# Designing a minibinder against a DUF7832 domain-containing protein

The target, a DUF7832 domain-containing protein from Enterobacterales: MSYDKAKYHFESVQKEGLDMIQAYVHSGFYLGWLIDNDLLDEEFADDCDEDIALFKRREITAPRLFQRLDGVLSEQDISEQGNAFTQSYFDFDTGSYLEDYQTYLVKDLPGVFHVKDSWENYHIAAEFISERYRRWLSRQANVISSDV

The starting binder, 93 residues long: SPELAREVARYRRLLEEALARHERGELSRDEAAERIVEIFREFRSSPGVPPGQIREAYRMLAPILRELRKLGGDEYDDAPWEVRRPRYRRWFQ

Folding the sequences together gives this model.
Amino acid sequence: MSYDKAKYHFESVQKEGLDMIQAYVHSGFYLGWLIDNDLLDEEFADDCDEDIALFKRREITAPRLFQRLDGVLSEQDISEQGNAFTQSYFDFDTGSYLEDYQTYLVKDLPGVFHVKDSWENYHIAAEFISERYRRWLSRQANVISSDV
Amino acid sequence: SPELAREVARYRRLLEEALARHERGELSRDEAAERIVEIFREFRSSPGVPPGQIREAYRMLAPILRELRKLGGDEYDDAPWEVRRPRYRRWFQ
């Protein structure tokens, strides 16, 4: 199952007169964070190693990488630990990712699709995702300790 | 659960057959994609896959899902995403 697909956003981005890359930004930043934290499925990462290497060398942005990977953020492409966190945080029905995205990136912009594809914005996203991940890891450790 | 595993195995075999028919030239790419979408529609409504276990069922299919995407298809899970994610529209219209 997929968490998001860029194609779901194409009509909205076109209606706002934006470059189509803007359909890839919000989920692209999350993909970039997963890569920087080694949370992808190993077989998927091996299959996409050249494109991932471009991103890790900062030669392409995370949204451009996501576009190269056909804009599908999928459970099968993410590690077991990555999926557990992603279902807790990123899931648009149950998680807080888009609330944080609104707070730290959208701010006074017209909406989600107006956040620019930039390294500055990626690092802002990576910071709030990492803080959520750190808290999530702390909660997992407490659950394991109370079961012992 | 053993019941979920049996149901998943049944649908995995149907998906594998659709891919094999395409590989043998019996189905075009578009015909195989349509068959795959129909198999997933039936799978999602199967009494052997309770709604609370649908994510686990999809995880058990992960290897075949990746193979399907190599054929350029990603429509197999579109309906569950849009139907079950009403808050999605709140963020994106």
């Amino acid at each position: 199952m997929s968490y998001d697909k860029a194609k779901y956003h194409f009509e909205s981005v076109q209606k706002e007169g934006l470059d189509m890359i803007q359909a890839y930004v919000h989920s692209g930043f999350y993909l970039g964070w997963l890569i920087d934290n080694d949370l992808l499925d190993e077989e998927f990462a091996d299959d996409c190693d050249e494109d991932i290497a471009l991103f890790k060398r900062r030669e392409i942005t995370a949204p451009r990488l996501f576009q190269r990977l056909d804009g599908v953020l999928s459970e099968q492409d993410i590690s077991e630990q990555g999926n557990a966190f992603t279902q807790s945080y990123f899931d648009f029905d149950t998680g807080s990712y888009l609330e944080d995205y609104q707070t730290y990136l959208v701010k006074d912009l017209p909406g989600v699709f107006h956040v620019k594809d930039s390294w500055e914005n990626y690092h802002i996203a990576a910071e709030f995702i990492s803080e959520r991940y750190r808290r999530w890891l702390s909660r997992q450790a407490n659950v394991i300790s109370s079961d012992v | 659960s053993p019941e979920l595993a049996r149901e998943v195995a049944r649908y995995r075999r149907l998906l594998e057959e659709a891919l094999a028919r395409h590989e043998r030239g019996e189905l075009s790419r578009d015909e195989a994609a349509e068959r795959i979408v129909e198999i997933f529609r039936e799978f999602r409504s199967s009494p052997g896959v309770p709604p609370g276990q649908i994510r686990e069922a999809y995880r058990m299919l992960a290897p075949i899902l990746r193979e399907l995407r190599k054929l350029g298809g990603d429509e197999y899970d579109d309906a569950p995403w849009e139907v079950r994610r009403p808050r999605y529209r709140r963020w994106f219209q």

The binder's third helix lies against the target's Gln76 and the acidic Asp41, Glu43 and Asp77. An acidic loop then meets the target's Lys5 and Lys7, and the fourth helix brings aromatic rings to the target's Tyr8 and a pocket lined by its His9, His26, Phe92, Leu98, Val112 and Phe113.

Nothing here was made or measured; all structures and binding effects are computed. Each trial alters the best design so far and is compared with it. Substitutions are always in the binder.

## The pocket and the third helix

Trial 1 puts glutamine in place of Arg59, serine in place of Glu82 and tyrosine in place of Phe92. Arg59 grazes the target's Glu75 and Gln87, Glu82 makes no lasting contact, and Phe92 fills the pocket. The set is predicted to be very harmful, leaving no reliable docking. Burying a hydroxyl may be costly, but the three effects cannot be separated.

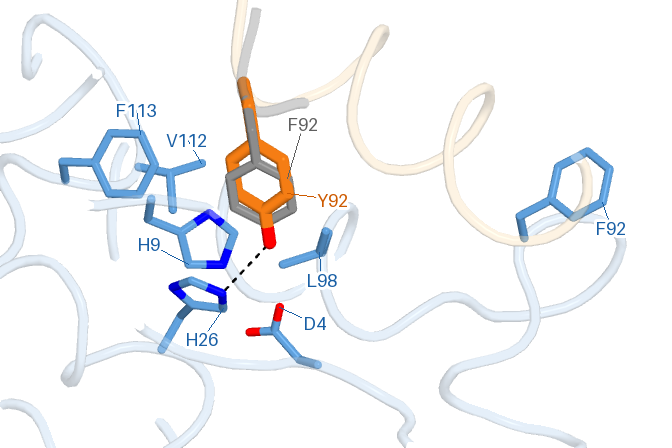
Tyrosine in place of Phe92 near the target's His9, His26 and Leu98, with the old side chain gray, the new orange and target residues blue. Dashes in these pictures mark polar contacts in a single prediction; only those that persist from model to model count as bonds in the text.

Trial 2 has histidine in place of Arg55, which pairs with the target's Asp91, and glutamine in place of the pocket's Phe92. By the model, binding is far less likely, with no dependable placement. A flexible amide probably replaces a greasy ring poorly, and histidine carries little charge.

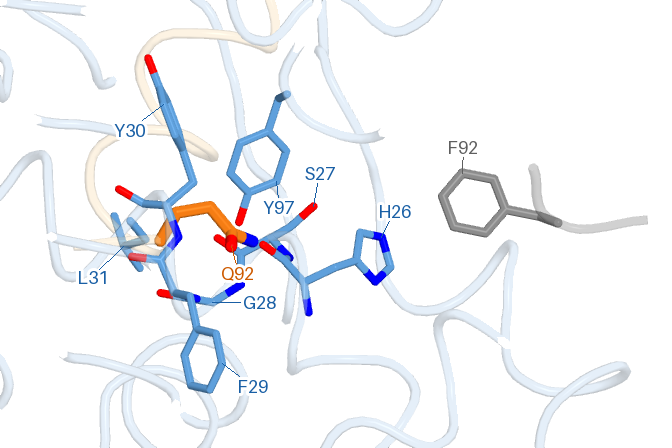
Glutamine in place of Phe92, laid onto the earlier pose, with the target's His26, Phe29 and Tyr97.

Trial 3 uses tryptophan in place of Arg66, serine in place of Tyr76 and tyrosine in place of Glu82. Arg66 forms salt bridges with the target's Asp41, Glu43 and Asp77; Tyr76 brushes the target's Gln76, and Glu82 is free. Predicted binding weakens sharply, and no convincing complex forms. Losing a positive charge among carboxylates is a plausible cause.

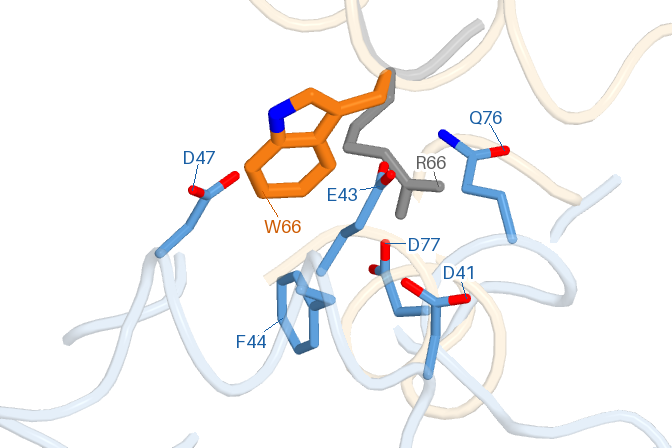
Tryptophan in place of Arg66, laid onto the earlier pose, near the target's Asp41, Glu43 and Asp77.

## The acidic loop and the pocket's rim

Trial 4 places aspartate in place of Glu75, which only skims the target's Lys5 and Lys7, and lysine in place of the noncontacting Arg85. The pair is predicted to be helpful and is carried forward. Asp75 forms a salt bridge with the target's Lys7, though the binder's Asp78 loses its hydrogen bond to the target's Tyr8. The shorter side chain may position its charge better.

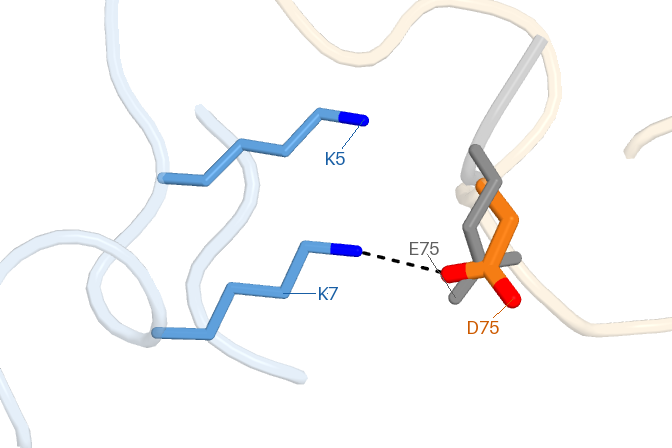
Aspartate in place of Glu75, beside the target's Lys5 and Lys7.

Trial 5 combines alanine in place of Glu34 and arginine in place of Glu42, both away from the interface, with tyrosine in place of Trp91. Trp91 rests on the target's Leu98 and Glu99 and hydrogen-bonds to its Phe92 backbone. The model finds binding much less likely and cannot settle on a complex. The contacts do not reveal why.

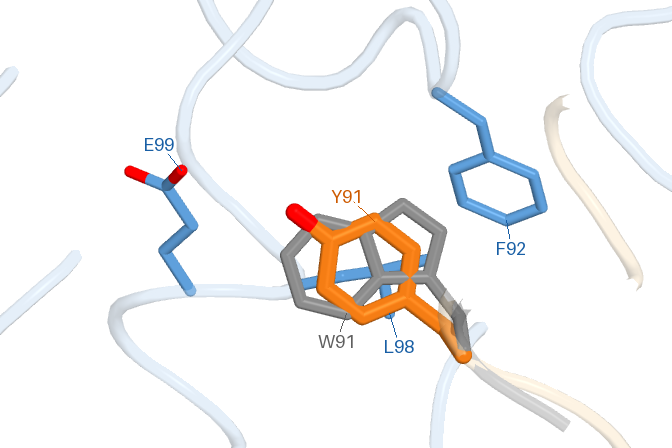
Tyrosine in place of Trp91, by the target's Phe92, Leu98 and Glu99.

Trial 6 has glutamine in place of Asp77, tyrosine in place of Arg87 and methionine in place of Trp91 at the pocket's rim. Asp77 holds the target's Ser2 and Lys5, while Arg87 pairs with the target's Asp93. The predicted harm is large, with no trustworthy pose. Neutralizing charged partners in separate regions may be responsible.

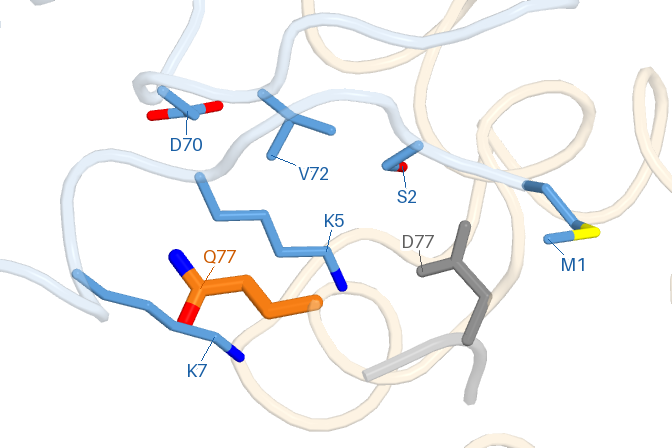
Glutamine in place of Asp77, laid onto the earlier pose, near the target's Ser2 and Lys5.

Trial 7 brings threonine in place of Arg55, now paired with the target's Glu75, tyrosine in place of the rim's Trp91 and asparagine in place of the pocket's Phe92. These are predicted to weaken binding greatly, and docking becomes uncertain. Asparagine is probably too small and polar for the pocket.

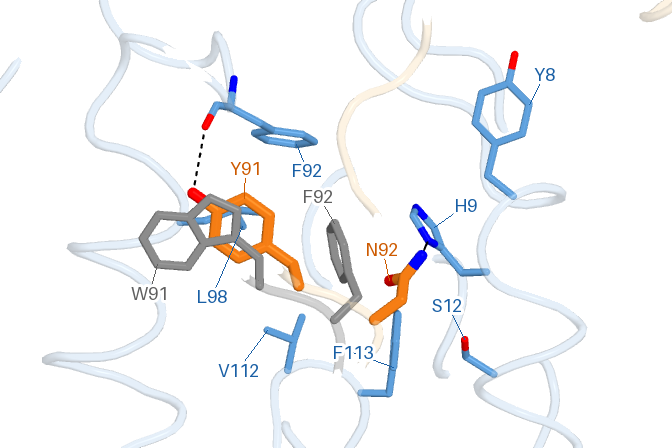
Asparagine in place of Phe92 and tyrosine in place of Trp91, near the target's His9, Leu98 and Phe113.

Trial 8 takes lysine in place of Arg84, which leans on the target's Tyr8, and tyrosine in place of the rim's Trp91. This design is less likely to bind, by the model. Lys84 leaves the target, Tyr91 keeps only the target's Leu98, and the binder's Arg87 trades its salt bridge for backbone hydrogen bonds. Reduced packing may explain the decline.

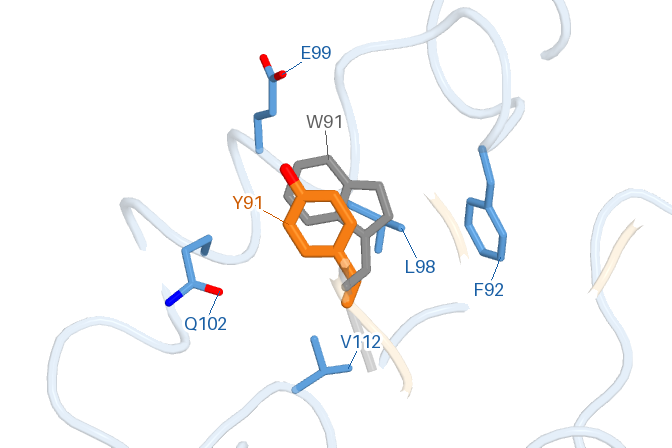
Tyrosine in place of Trp91, with the target's Leu98, Glu99 and Gln102.

Trial 9 pairs alanine in place of Arg44, which has no target partner, with tyrosine in place of Trp91 on the rim. The result is predicted to be harmful. Tyr91 covers the target's Leu98 and Glu99 but lacks tryptophan's hydrogen bond, and the binder's Asp74 loses its bridge to the target's Lys5. Either loss could contribute.

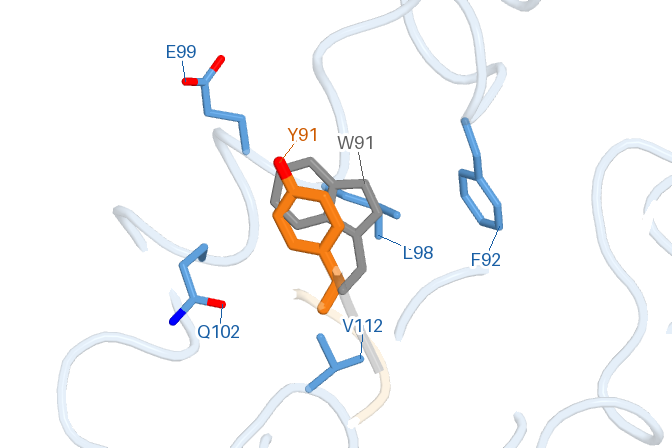
Tyrosine in place of Trp91, facing the target's Leu98 and Glu99.

Trial 10 has alanine in place of the noncontacting Val37, serine in place of Asp74 and tyrosine in place of the rim's Trp91. Asp74 bridges to the target's Lys5 and Lys7 and touches its Val72. Predicted binding weakens. Ser74 retains the backbone hydrogen bond to the target's Lys5 but cannot form salt bridges, a likely cost beside lysines.

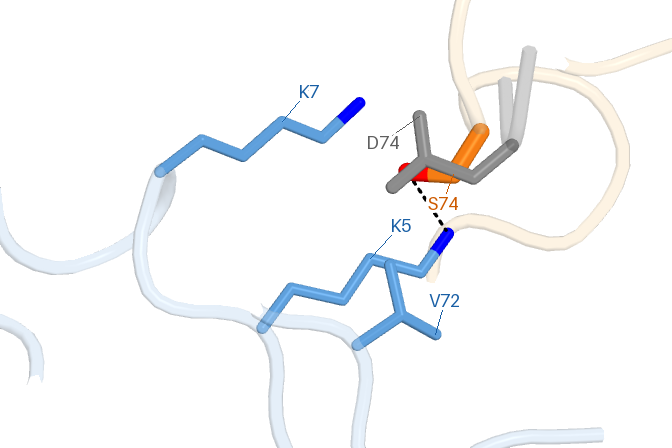
Serine in place of Asp74, near the target's Lys5, Lys7 and Val72.

Trial 11 uses alanine in place of Arg44 and isoleucine in place of Gly73, neither a contact residue, with tyrosine in place of the rim's Trp91. The model makes this design more likely to bind, and all three are kept. Tyr91 also reaches the target's Gln102, and the binder's Tyr58 and Ala62 settle against the target's Gln76.

Only Ile73 distinguishes this design from trial 9, so it earns the credit. It has no steady target contact, but replacing a flexible glycine may stiffen the loop and help seat the neighboring helix.

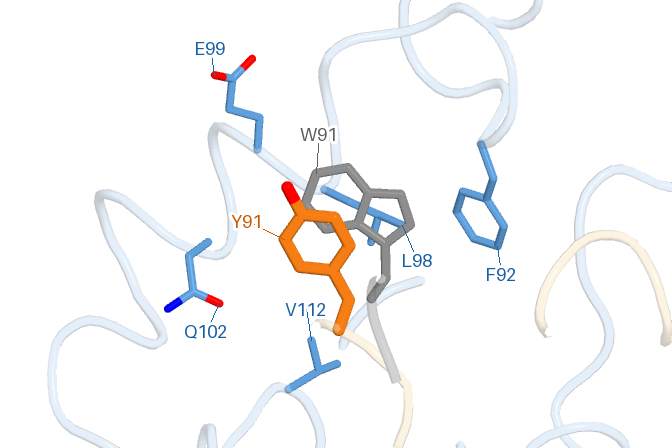
Tyrosine in place of Trp91, alongside the target's Leu98, Glu99 and Gln102.

## The helices and their connecting loop

Trial 12 puts alanine in place of Tyr58, asparagine in place of Arg69 and aspartate in place of Ala79. Tyr58 covers the target's Met1 and Gln76, Arg69 bonds to its Ser74 and Asp77, and Ala79's backbone bonds to its Tyr8. The combination is predicted to be very harmful, giving no credible complex. The shorter side chains at 58 and 69 probably cannot reach their partners.

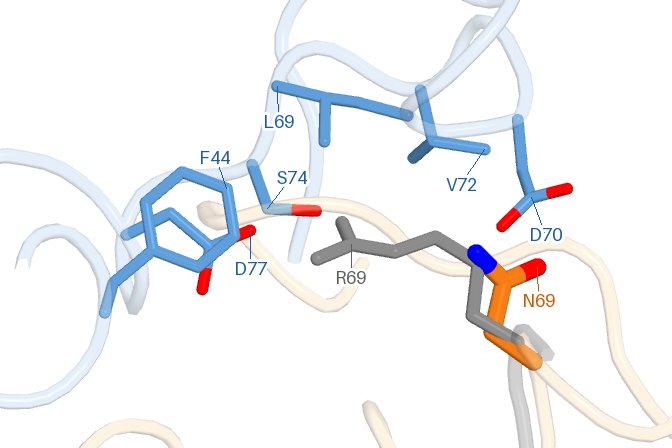
Asparagine in place of Arg69, laid onto the earlier pose, near the target's Asp70, Ser74 and Asp77.

Trial 13 has alanine in place of Glu34 and leucine in place of Phe43, both in the second helix and clear of the target. They are predicted to strengthen binding and are retained. Neither gains a contact, and the binder's Lys70 loses a bridge to the target's Asp47, so contacts do not explain the gain. With Ala34 and Tyr91 now accepted, Arg42 becomes the suspect in trial 5.

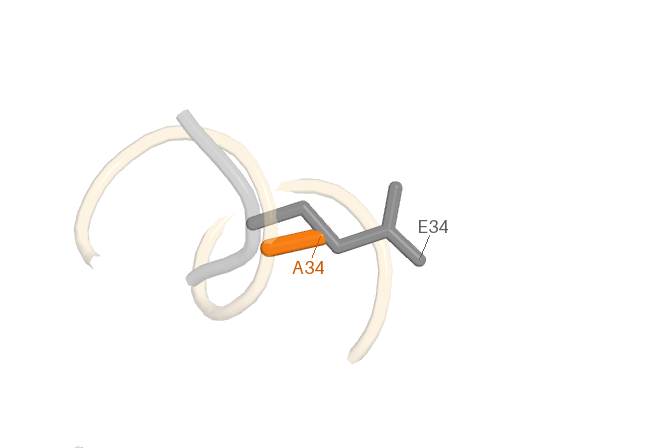
Alanine in place of Glu34, with no target residue close enough to draw.

Trial 14 tries phenylalanine in place of Asp75, partner to the target's Lys7, and tryptophan in place of Tyr91, which lies on the target's Leu98 and Glu99. Binding becomes far less likely, by the model, with no secure docking. Earlier designs accommodated tryptophan, so suspicion falls on the greasy ring replacing a charge.

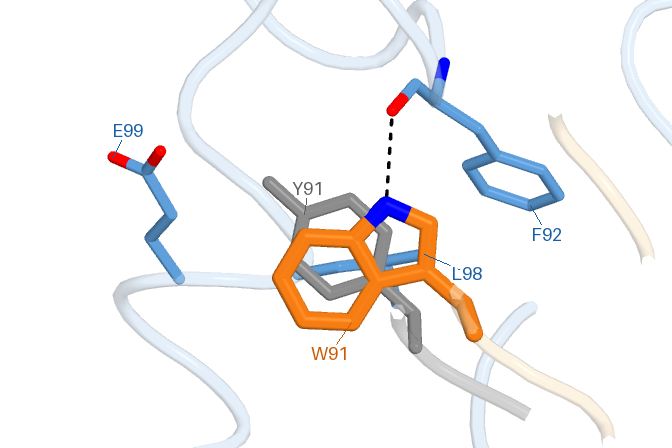
Tryptophan in place of Tyr91, by the target's Phe92, Leu98 and Glu99.

Trial 15 introduces threonine in place of Val37, arginine in place of Glu67 and alanine in place of Val83. Only Val83 touches the target, faintly, at Asp93. The set is predicted to be helpful and is adopted. None of the new residues makes steady contact, but the binder's Trp81 now packs against the target's Tyr8, His9 and Phe92, while the loop loses some contact. The fourth helix may sit more snugly.

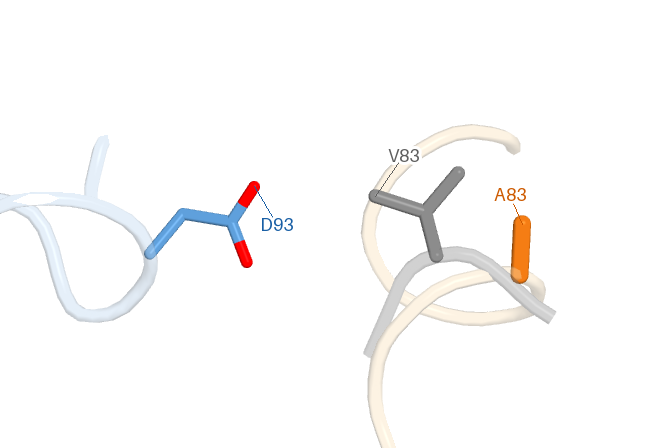
Alanine in place of Val83, near the target's Asp93.

Trial 16 has glutamine in place of Leu65, which touches the target's Gln76, glutamine in place of the rim's Tyr91 and tyrosine in place of the pocket's Phe92. Together they are predicted to weaken binding. Gln65 keeps its contact, Gln91 loses the target's Glu99, and Tyr92 fills the pocket and hydrogen-bonds to the target's His26. Tyrosine can therefore fit, but its new bond apparently does not offset poorer packing elsewhere.

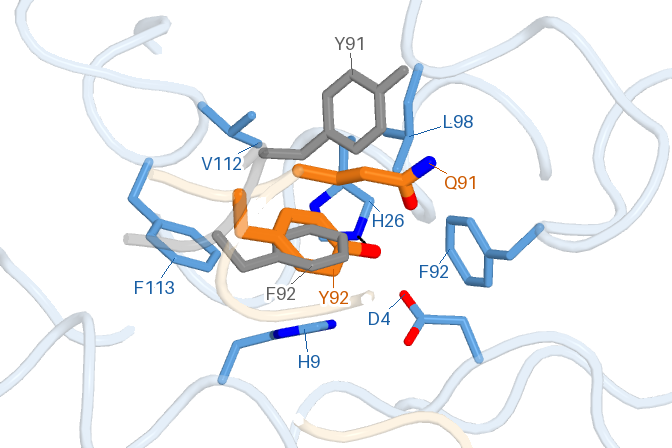
Tyrosine in place of Phe92 and glutamine in place of Tyr91, near the target's His26, Leu98 and Phe113.

Trial 17 puts glutamate in place of Arg69, arginine in place of Asp75 and glutamate in place of Asp77. These respectively bridge to the target's Asp77, graze its Lys7, and hold its Ser2 and Lys5. Predicted binding falls steeply, with no reliable arrangement. Both charge reversals probably set like charges against each other.

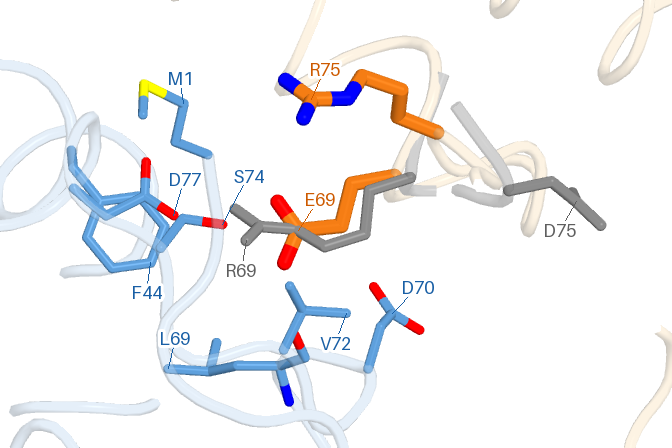
Glutamate in place of Arg69 and arginine in place of Asp75, laid onto the earlier pose, with the target's Asp70, Val72 and Asp77.

## The whole interface

The best design comes from trial 15 and includes the substitutions of trials 4, 11 and 13. It has a confidently modelled interface and is far more likely to bind than the start, by the model.

Its sequence: SPELAREVARYRRLLEEALARHERGELSRDEAAARITEIFRELASSPGVPPGQIREAYRMLAPILRRLRKLGIDDYDDAPWEARKPRYRRYFQ

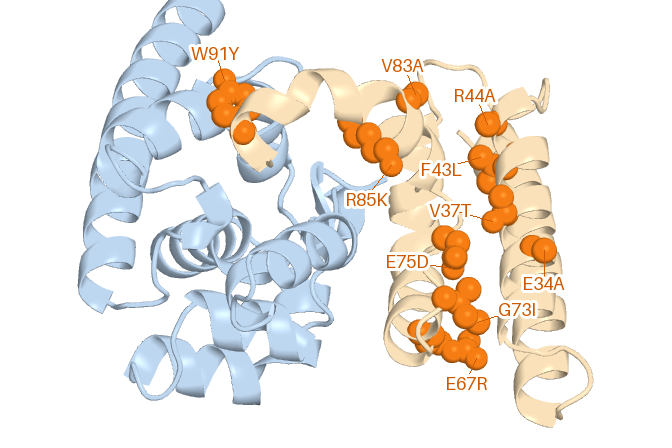
The final complex, with the target pale blue, the binder pale orange and side chains differing from the start as orange spheres.

The predictions favor phenylalanine at binder position 92 in the pocket, an aromatic ring at 91 on the rim, and Trp81 and Tyr88 against the target's Phe92. Tyr58, Ala62 and Leu65 cover the target's Gln76.

They also favor matched charges: arginines at binder positions 55, 66, 69, 84 and 87 facing the target's carboxylates, and aspartates at 74, 75, 77 and 78 near its Lys5 and Lys7. Isoleucine at 73 appears to help indirectly. Although most substitutions were tried only in groups, the predictions argue against polar residues in the pocket and against removing or reversing these charges.